Nanobody variants against the mitochondrial 10 kDa heat shock protein

The target is the mitochondrial 10 kDa heat shock protein: MATKLKSAKSIVPLLDRILVQRIKADTKTASGIFLPEKSVEKLSEGRVISVGKGGYNKEGKLAQPSVAVGDRVLLPAYGGSNIKVGEEEYSLYRDHELLAIIKE

The starting nanobody, numbered sequentially along its chain, is: QVQLQESGGGLVQPGGSLRLSCAASGSNFSDHAMGWYRQVPGKERELVATINFHDITQFADSARGRFTISRGNAKNTVYLQMNNLKPEDTAVYYCWSLRIYSSNPKTWGQGTQVTVSS

This is the structural model for those sequences.
Amino acid sequence: MATKLKSAKSIVPLLDRILVQRIKADTKTASGIFLPEKSVEKLSEGRVISVGKGGYNKEGKLAQPSVAVGDRVLLPAYGGSNIKVGEEEYSLYRDHELLAIIKE
Amino acid sequence: QVQLQESGGGLVQPGGSLRLSCAASGSNFSDHAMGWYRQVPGKERELVATINFHDITQFADSARGRFTISRGNAKNTVYLQMNNLKPEDTAVYYCWSLRIYSSNPKTWGQGTQVTVSS
Repeated sequence: MATKLKSAKSIVPLLDRILVQRIKADTKTASGIFLPEKSVEKLSEGRVISVGKGGYNKEGKLAQPSVAVGDRVLLPAYGGSNIKVGEEEYSLYRDHELLAIIKE
Repeated sequence: QVQLQESGGGLVQPGGSLRLSCAASGSNFSDHAMGWYRQVPGKERELVATINFHDITQFADSARGRFTISRGNAKNTVYLQMNNLKPEDTAVYYCWSLRIYSSNPKTWGQGTQVTVSS
């Protein structure tokens, strides 16, 4: 089913879901690190552009996500729900699926 | 080319209140997420509060229940209302913005000093 989205603003993450704009990784790295095409690990990075209100913990209290808008995050090699808006790619993850915050 | 201008910092007694303002200039302000970080000398900046373009807010645990964040989209301003201030809230408070649809880094303001001391 094709979803026609005009803007990432149309996506309001529910619960502890995190909307991430993927950072293109096919450009040369700053250090010139050369990785073979058969690399076993292909982790991506993203920028958190929107977050849901959070998930409910075991006590029924709303716990906000572990990441905040503007965070740079390390993404798993697989998973997430991918969304294309125009030429830009975004992904939805659950809070616990994100691997790390990359401090800048 | 967003430029950010903070105001409202100062010296306040414990239990007091301050309202910080951050005025953004530039085009297309409504597609930015905005927020506040703070920094105690010798430590890394830490999140205080954010507001995204859907008006969903996030707060540091230390700020939840005491601080509120709001946004005047038509005025290109974000506000941080800080109530029941504690000495631990003493820091330089930085406004920031992040444009959606872009991988650009955050834009930061110059910072405004908040000092909570009796």

All structures and changes in binding described here are computed predictions, not measurements.

Q: What does Asn52Asp do in the nanobody's CDR2?

A: It is predicted to leave binding about the same. Aspartate, similar in size to asparagine, keeps the hydrogen bond to target Ser50. The starting design remains the reference, the best design so far.

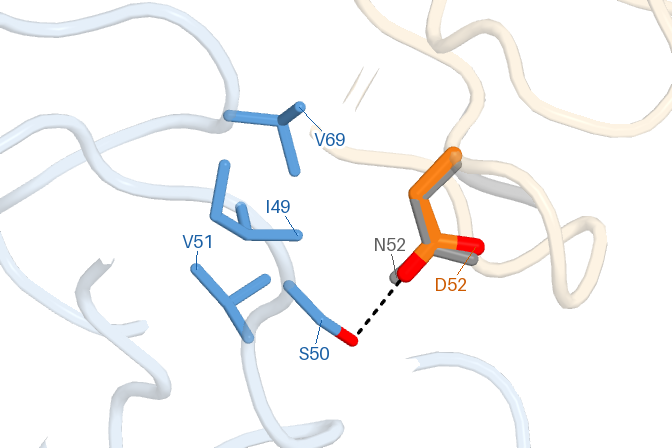
Asn52Asp near target Ser50 and Val69, with the old side chain gray, the new one orange and target residues blue. Throughout, dashed lines are the polar contacts of just the one model drawn; the text goes by what most predictions agree on, which may be fewer bonds.

Q: How does Asp31Asn in CDR1 fare with Trp96Gly in CDR3?

A: The pair is expected to reduce affinity greatly, and no reliable complex emerges. Asp31 only grazes target Lys9, whereas Trp96 rests against target Val69. Losing that large ring is a plausible cause, though the replacements are not separated.

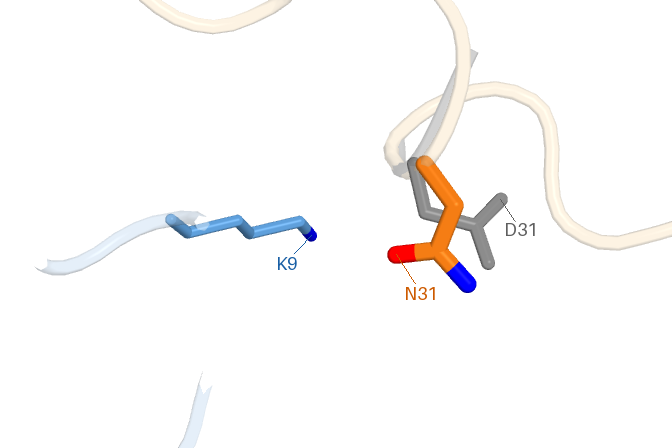
Asp31Asn near target Lys9, with the variant laid onto the earlier design's pose.

Q: What about His54Ala in CDR2 with Leu98Ile in CDR3?

A: Predicted binding hardly changes. Alanine gives up histidine's hydrogen bond to the target's Lys9 backbone and its packing on Val12, while isoleucine still covers target Arg47 and Gly70. New backbone hydrogen bonds from binder Ser103 and Asn104 to Arg47 may compensate.

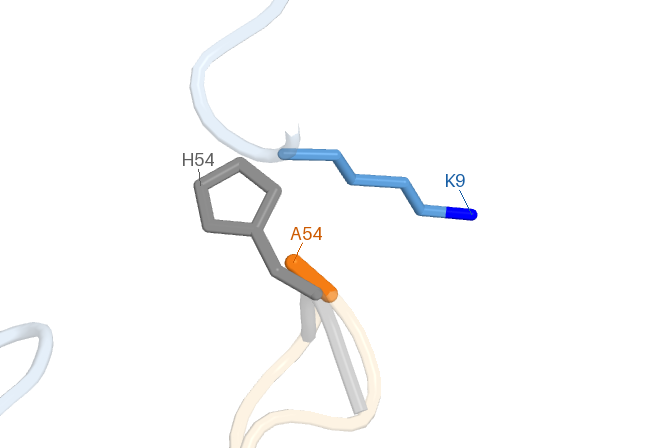
His54Ala near target Lys9, with the old binder laid onto the new pose.

Q: What follows from Ile100Leu and Tyr101Trp, both in CDR3?

A: Affinity is expected to stay similar. Leucine takes over the hydrophobic contact with target Ile49. Tryptophan loses tyrosine's hydrogen bond to target Ser7 and its contact with Ala8, suggesting that neither is essential.

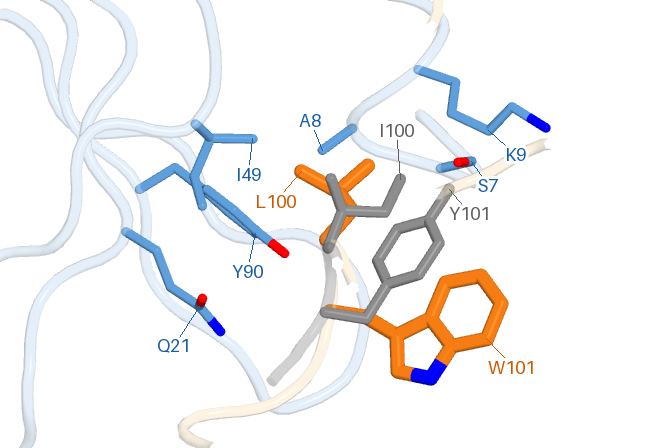
Tyr101Trp and Ile100Leu near target Ser7, Ala8 and Ile49.

Q: What is the effect of Phe59Ser in CDR2?

A: Little change in binding is predicted. This position bonds to target Gln64 through its backbone, which serine does too.

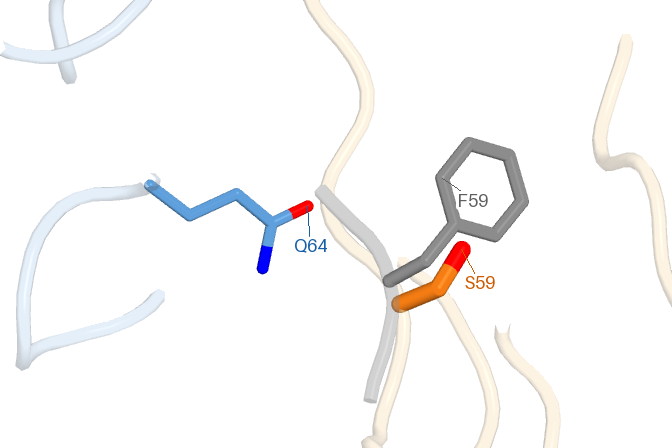
Phe59Ser near target Gln64.

Q: How does Asn52Arg compare with the reference?

A: It is predicted to weaken binding, and its placement on the target is uncertain. Long, positively charged arginine may not fit where asparagine bonds to target Ser50.

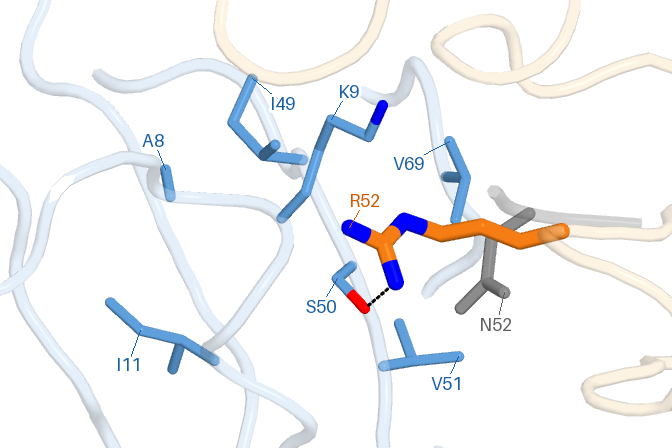
Asn52Arg near target Lys9, Ile49, Ser50 and Val69.

Q: What happens with Lys106Asp in CDR3?

A: Expected affinity is essentially unchanged. Lysine's packing and hydrogen bond at target Gly70 disappear, and the shorter aspartate only brushes target Arg47. A new bond from binder Tyr101 to the target's Ala8 backbone may offset this.

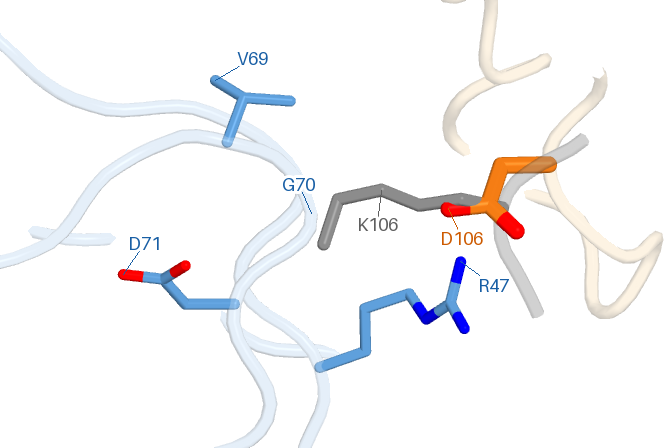
Lys106Asp near target Arg47 and Gly70.

Q: What does Asp31Ile do in CDR1?

A: It is expected to enhance affinity, and this variant becomes the reference. Isoleucine, like aspartate, scarcely meets target Lys9. However, binder Phe29 gains a backbone hydrogen bond to Lys9, and binder His32 now packs against target Ile49 and bonds to its backbone. The benefit may come from a resettled loop.

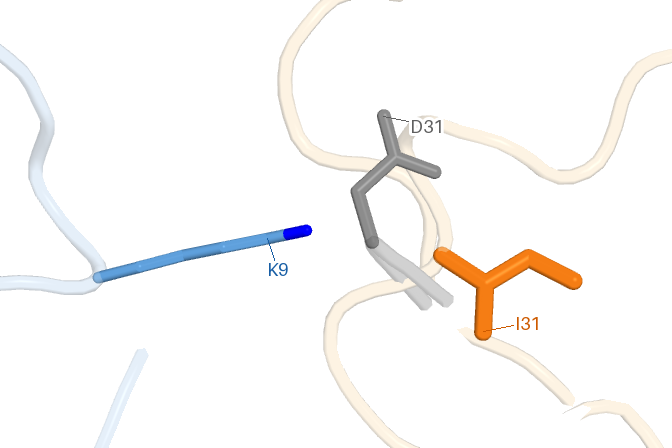
Asp31Ile near target Lys9.

Q: And Phe53Val in CDR2?

A: This replacement is predicted to weaken binding, with no dependable pose. Phenylalanine lies against target Lys9, and in this background the smaller valine may not make up for the ring.

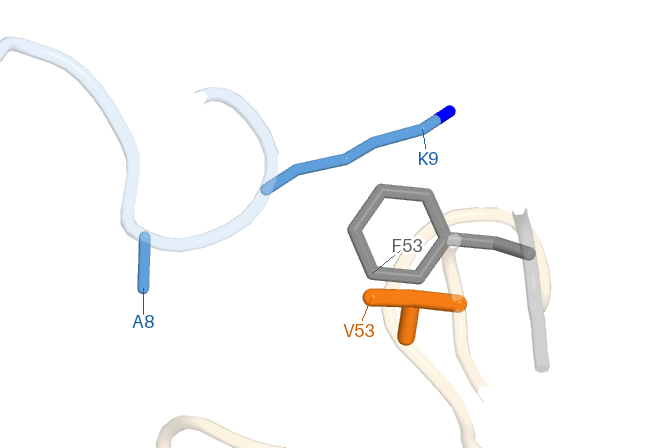
Phe53Val near target Ala8 and Lys9.

Q: How does His32Val fare in CDR1?

A: Binding is predicted to strengthen, so His32Val joins the reference. Histidine's contacts with target Ile49 give way to valine packing on target Lys9, while binder Ile56 gains contact with target Lys53. A compact nonpolar group may suit the hydrocarbon stretch of Lys9.

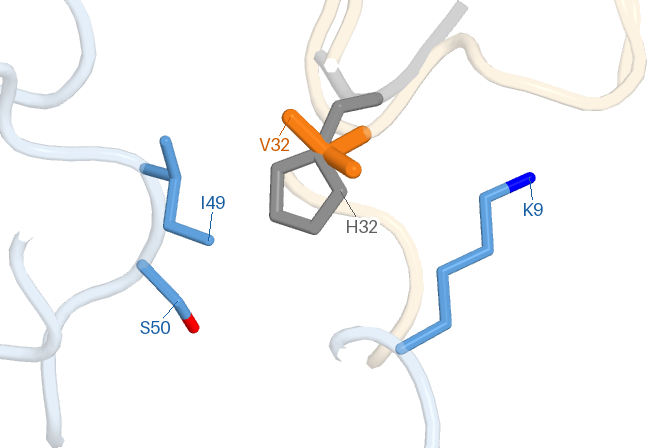
His32Val near target Lys9, Ile49 and Ser50.

Q: What comes of Asn52Thr with His54Asn, both in CDR2?

A: Together they are expected to leave affinity much as it is. Threonine trades the hydrogen bond to target Ser50 for packing on target Val69. Asn54 loses the bond to the target's Lys9 backbone and only skims Val12. Gains and losses may cancel.

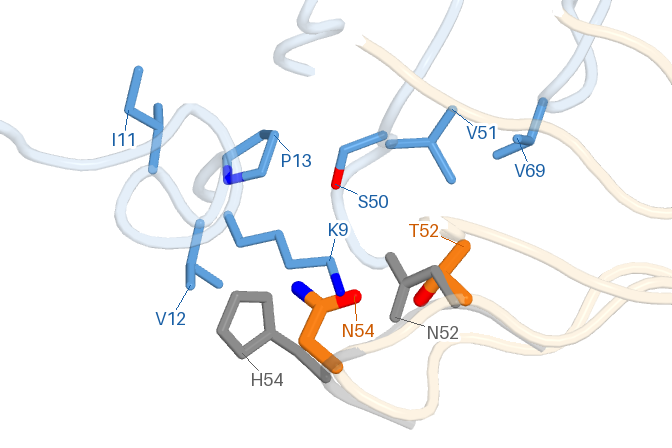
His54Asn and Asn52Thr near target Lys9, Val12, Ser50 and Val69.

Q: What about Phe29Gln in CDR1 with Gln58Met in CDR2?

A: The combination is expected to reduce affinity. Position 29 keeps its backbone bond to target Lys9. Methionine packs more widely but cannot reproduce glutamine's hydrogen bonds to the backbone of target Val67 and Val69. That loss is a likely cause, although Phe29Gln may contribute.

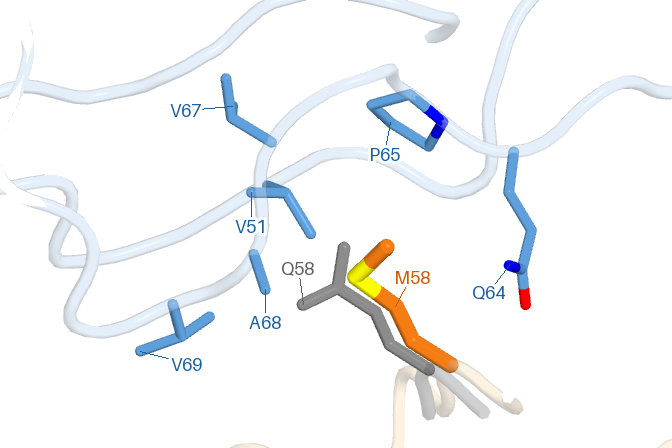
Gln58Met near target Val51, Val67, Ala68 and Val69.

Q: How does Asn52Thr behave alongside Ser103Pro in CDR3?

A: This pair is predicted to strengthen binding, and both enter the reference. Threonine gives up the bond to target Ser50 and only lightly touches that residue, Val51 and Val69. Neither serine nor proline at 103 holds a lasting target contact. The contacts do not explain the gain, though proline might stiffen CDR3.

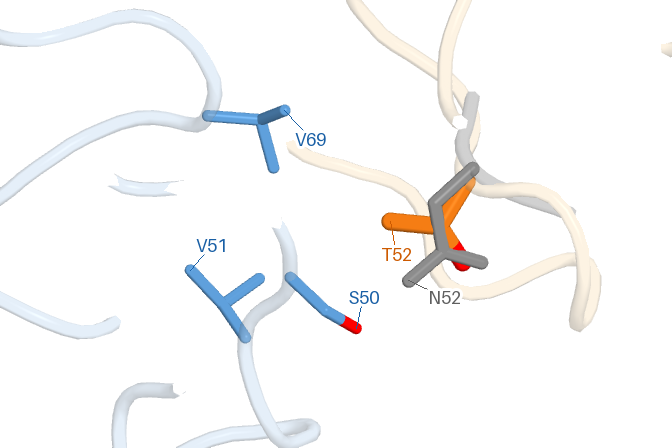
Asn52Thr near target Ser50, Val51 and Val69.

Q: What happens when Phe53Val accompanies Tyr101Asp in CDR3?

A: The variant is expected to enhance affinity, and both replacements are carried forward. Valine keeps the packing on target Lys9. Tyr101 by now rests on target Glu88, whereas aspartate has no stable partner. These contacts leave the gain unexplained. Since Phe53Val alone was unfavorable earlier, Asp101 or the intervening replacements may make the difference.

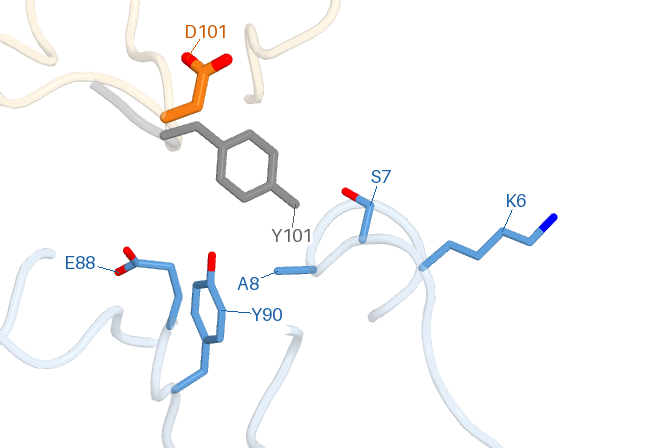
Tyr101Asp near target Ser7, Ala8 and Glu88.

Q: What does Gln58Trp do?

A: No clear shift in affinity is expected, and the reference stands. Tryptophan still packs on target Ala68 and bonds to the target backbone, at Pro65 and Val67 instead of Val67 and Val69. Keeping such bonds, which methionine lacks, may be why it is tolerated.

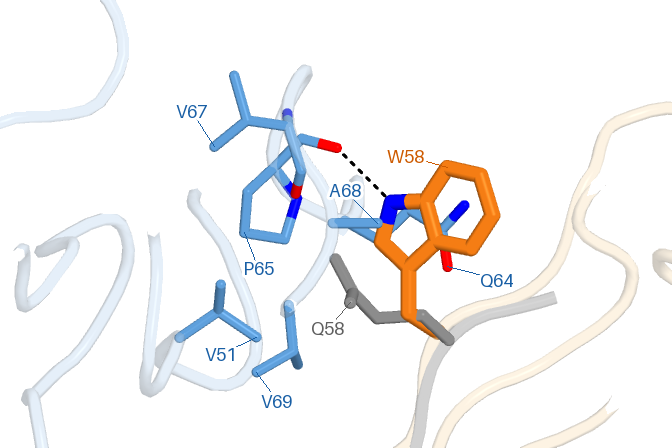
Gln58Trp near target Pro65, Val67, Ala68 and Val69.

Q: How do Val32Pro in CDR1 and Val53Ile in CDR2 fare together?

A: They are predicted to weaken binding sharply. Isoleucine still meets target Lys9, but proline loses valine's packing there and only grazes target Ile49. The backbone bonds from binder Phe29 and Ile31 to Lys9 vanish, as does Lys106's bond to target Gly70. Proline may distort CDR1, though it is not tested alone.

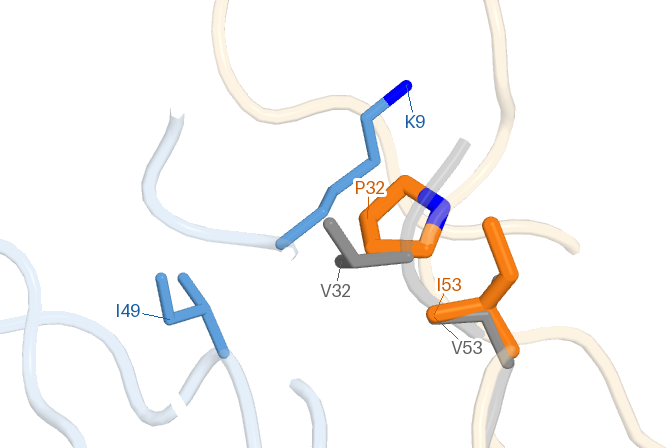
Val32Pro and Val53Ile near target Lys9 and Ile49.

Q: What results from Thr52Lys in CDR2 with Ile100Leu in CDR3?

A: Affinity is expected to fall steeply, and no trustworthy pose is found. In the reference, Thr52 sits near target Ser50 and Val69, and Ile100 packs on target Ile49. Leucine at 100 was tolerated earlier and arginine at 52 was not, so the long, charged lysine is the likelier cause.

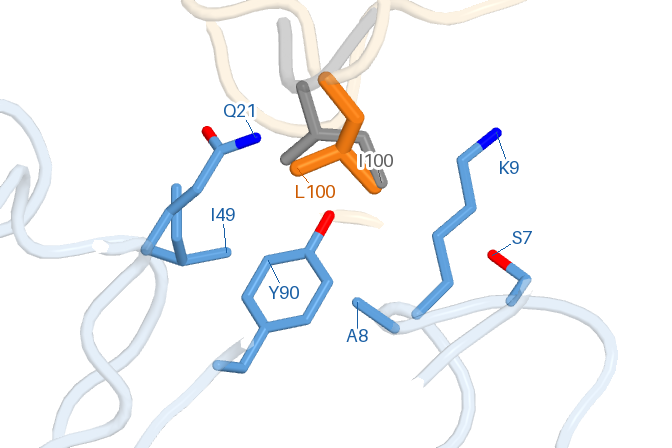
Ile100Leu near target Ala8, Lys9 and Ile49.

Q: What is the effect of Thr57Gln in CDR2?

A: Binding is predicted to stay about level, and the reference is retained. Both polar side chains have only marginal contact with target Gln64.

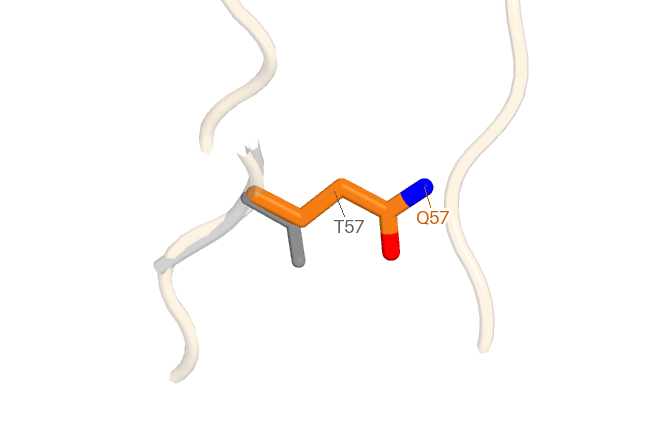
Thr57Gln, with no target residue close enough to be drawn.

The best design overall carries Asp31Ile, His32Val, Asn52Thr, Phe53Val, Tyr101Asp and Ser103Pro. Its interface is modelled with confidence, and it is predicted to bind far more strongly than the starting nanobody.

Its sequence is: QVQLQESGGGLVQPGGSLRLSCAASGSNFSIVAMGWYRQVPGKERELVATITVHDITQFADSARGRFTISRGNAKNTVYLQMNNLKPEDTAVYYCWSLRIDSPNPKTWGQGTQVTVSS

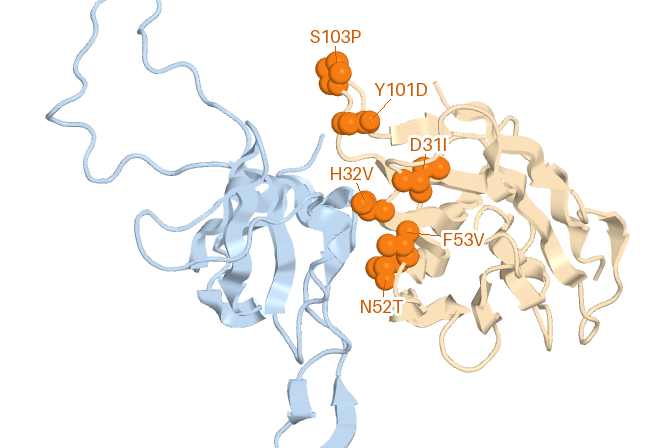
The whole final complex, with the target pale blue, the binder pale orange and side chains that differ from the start as orange spheres.

For this target, the predictions favor a binder that surrounds Lys9, with backbone hydrogen bonds from binder positions 29 and 31 and nonpolar packing from Val32 and Val53, although valine at 53 depends on its background. They also favor hydrophobic cover for the target's Ile49, Val51, Val69 and Gly70, supplied by binder Ala33, Ile56, Trp96, Leu98 and Ile100.

Binder position 58 appears to need a side chain that can donate a hydrogen bond to the target backbone around Val67, as glutamine and tryptophan can. Position 52 suits a short polar residue, while positions 54, 57, 59 and 106 accept the alternatives tried.

The predictions argue against long, positively charged side chains at binder position 52. With less certainty, because each came paired with another replacement, they also disfavor proline at 32, methionine at 58 and glycine at 96.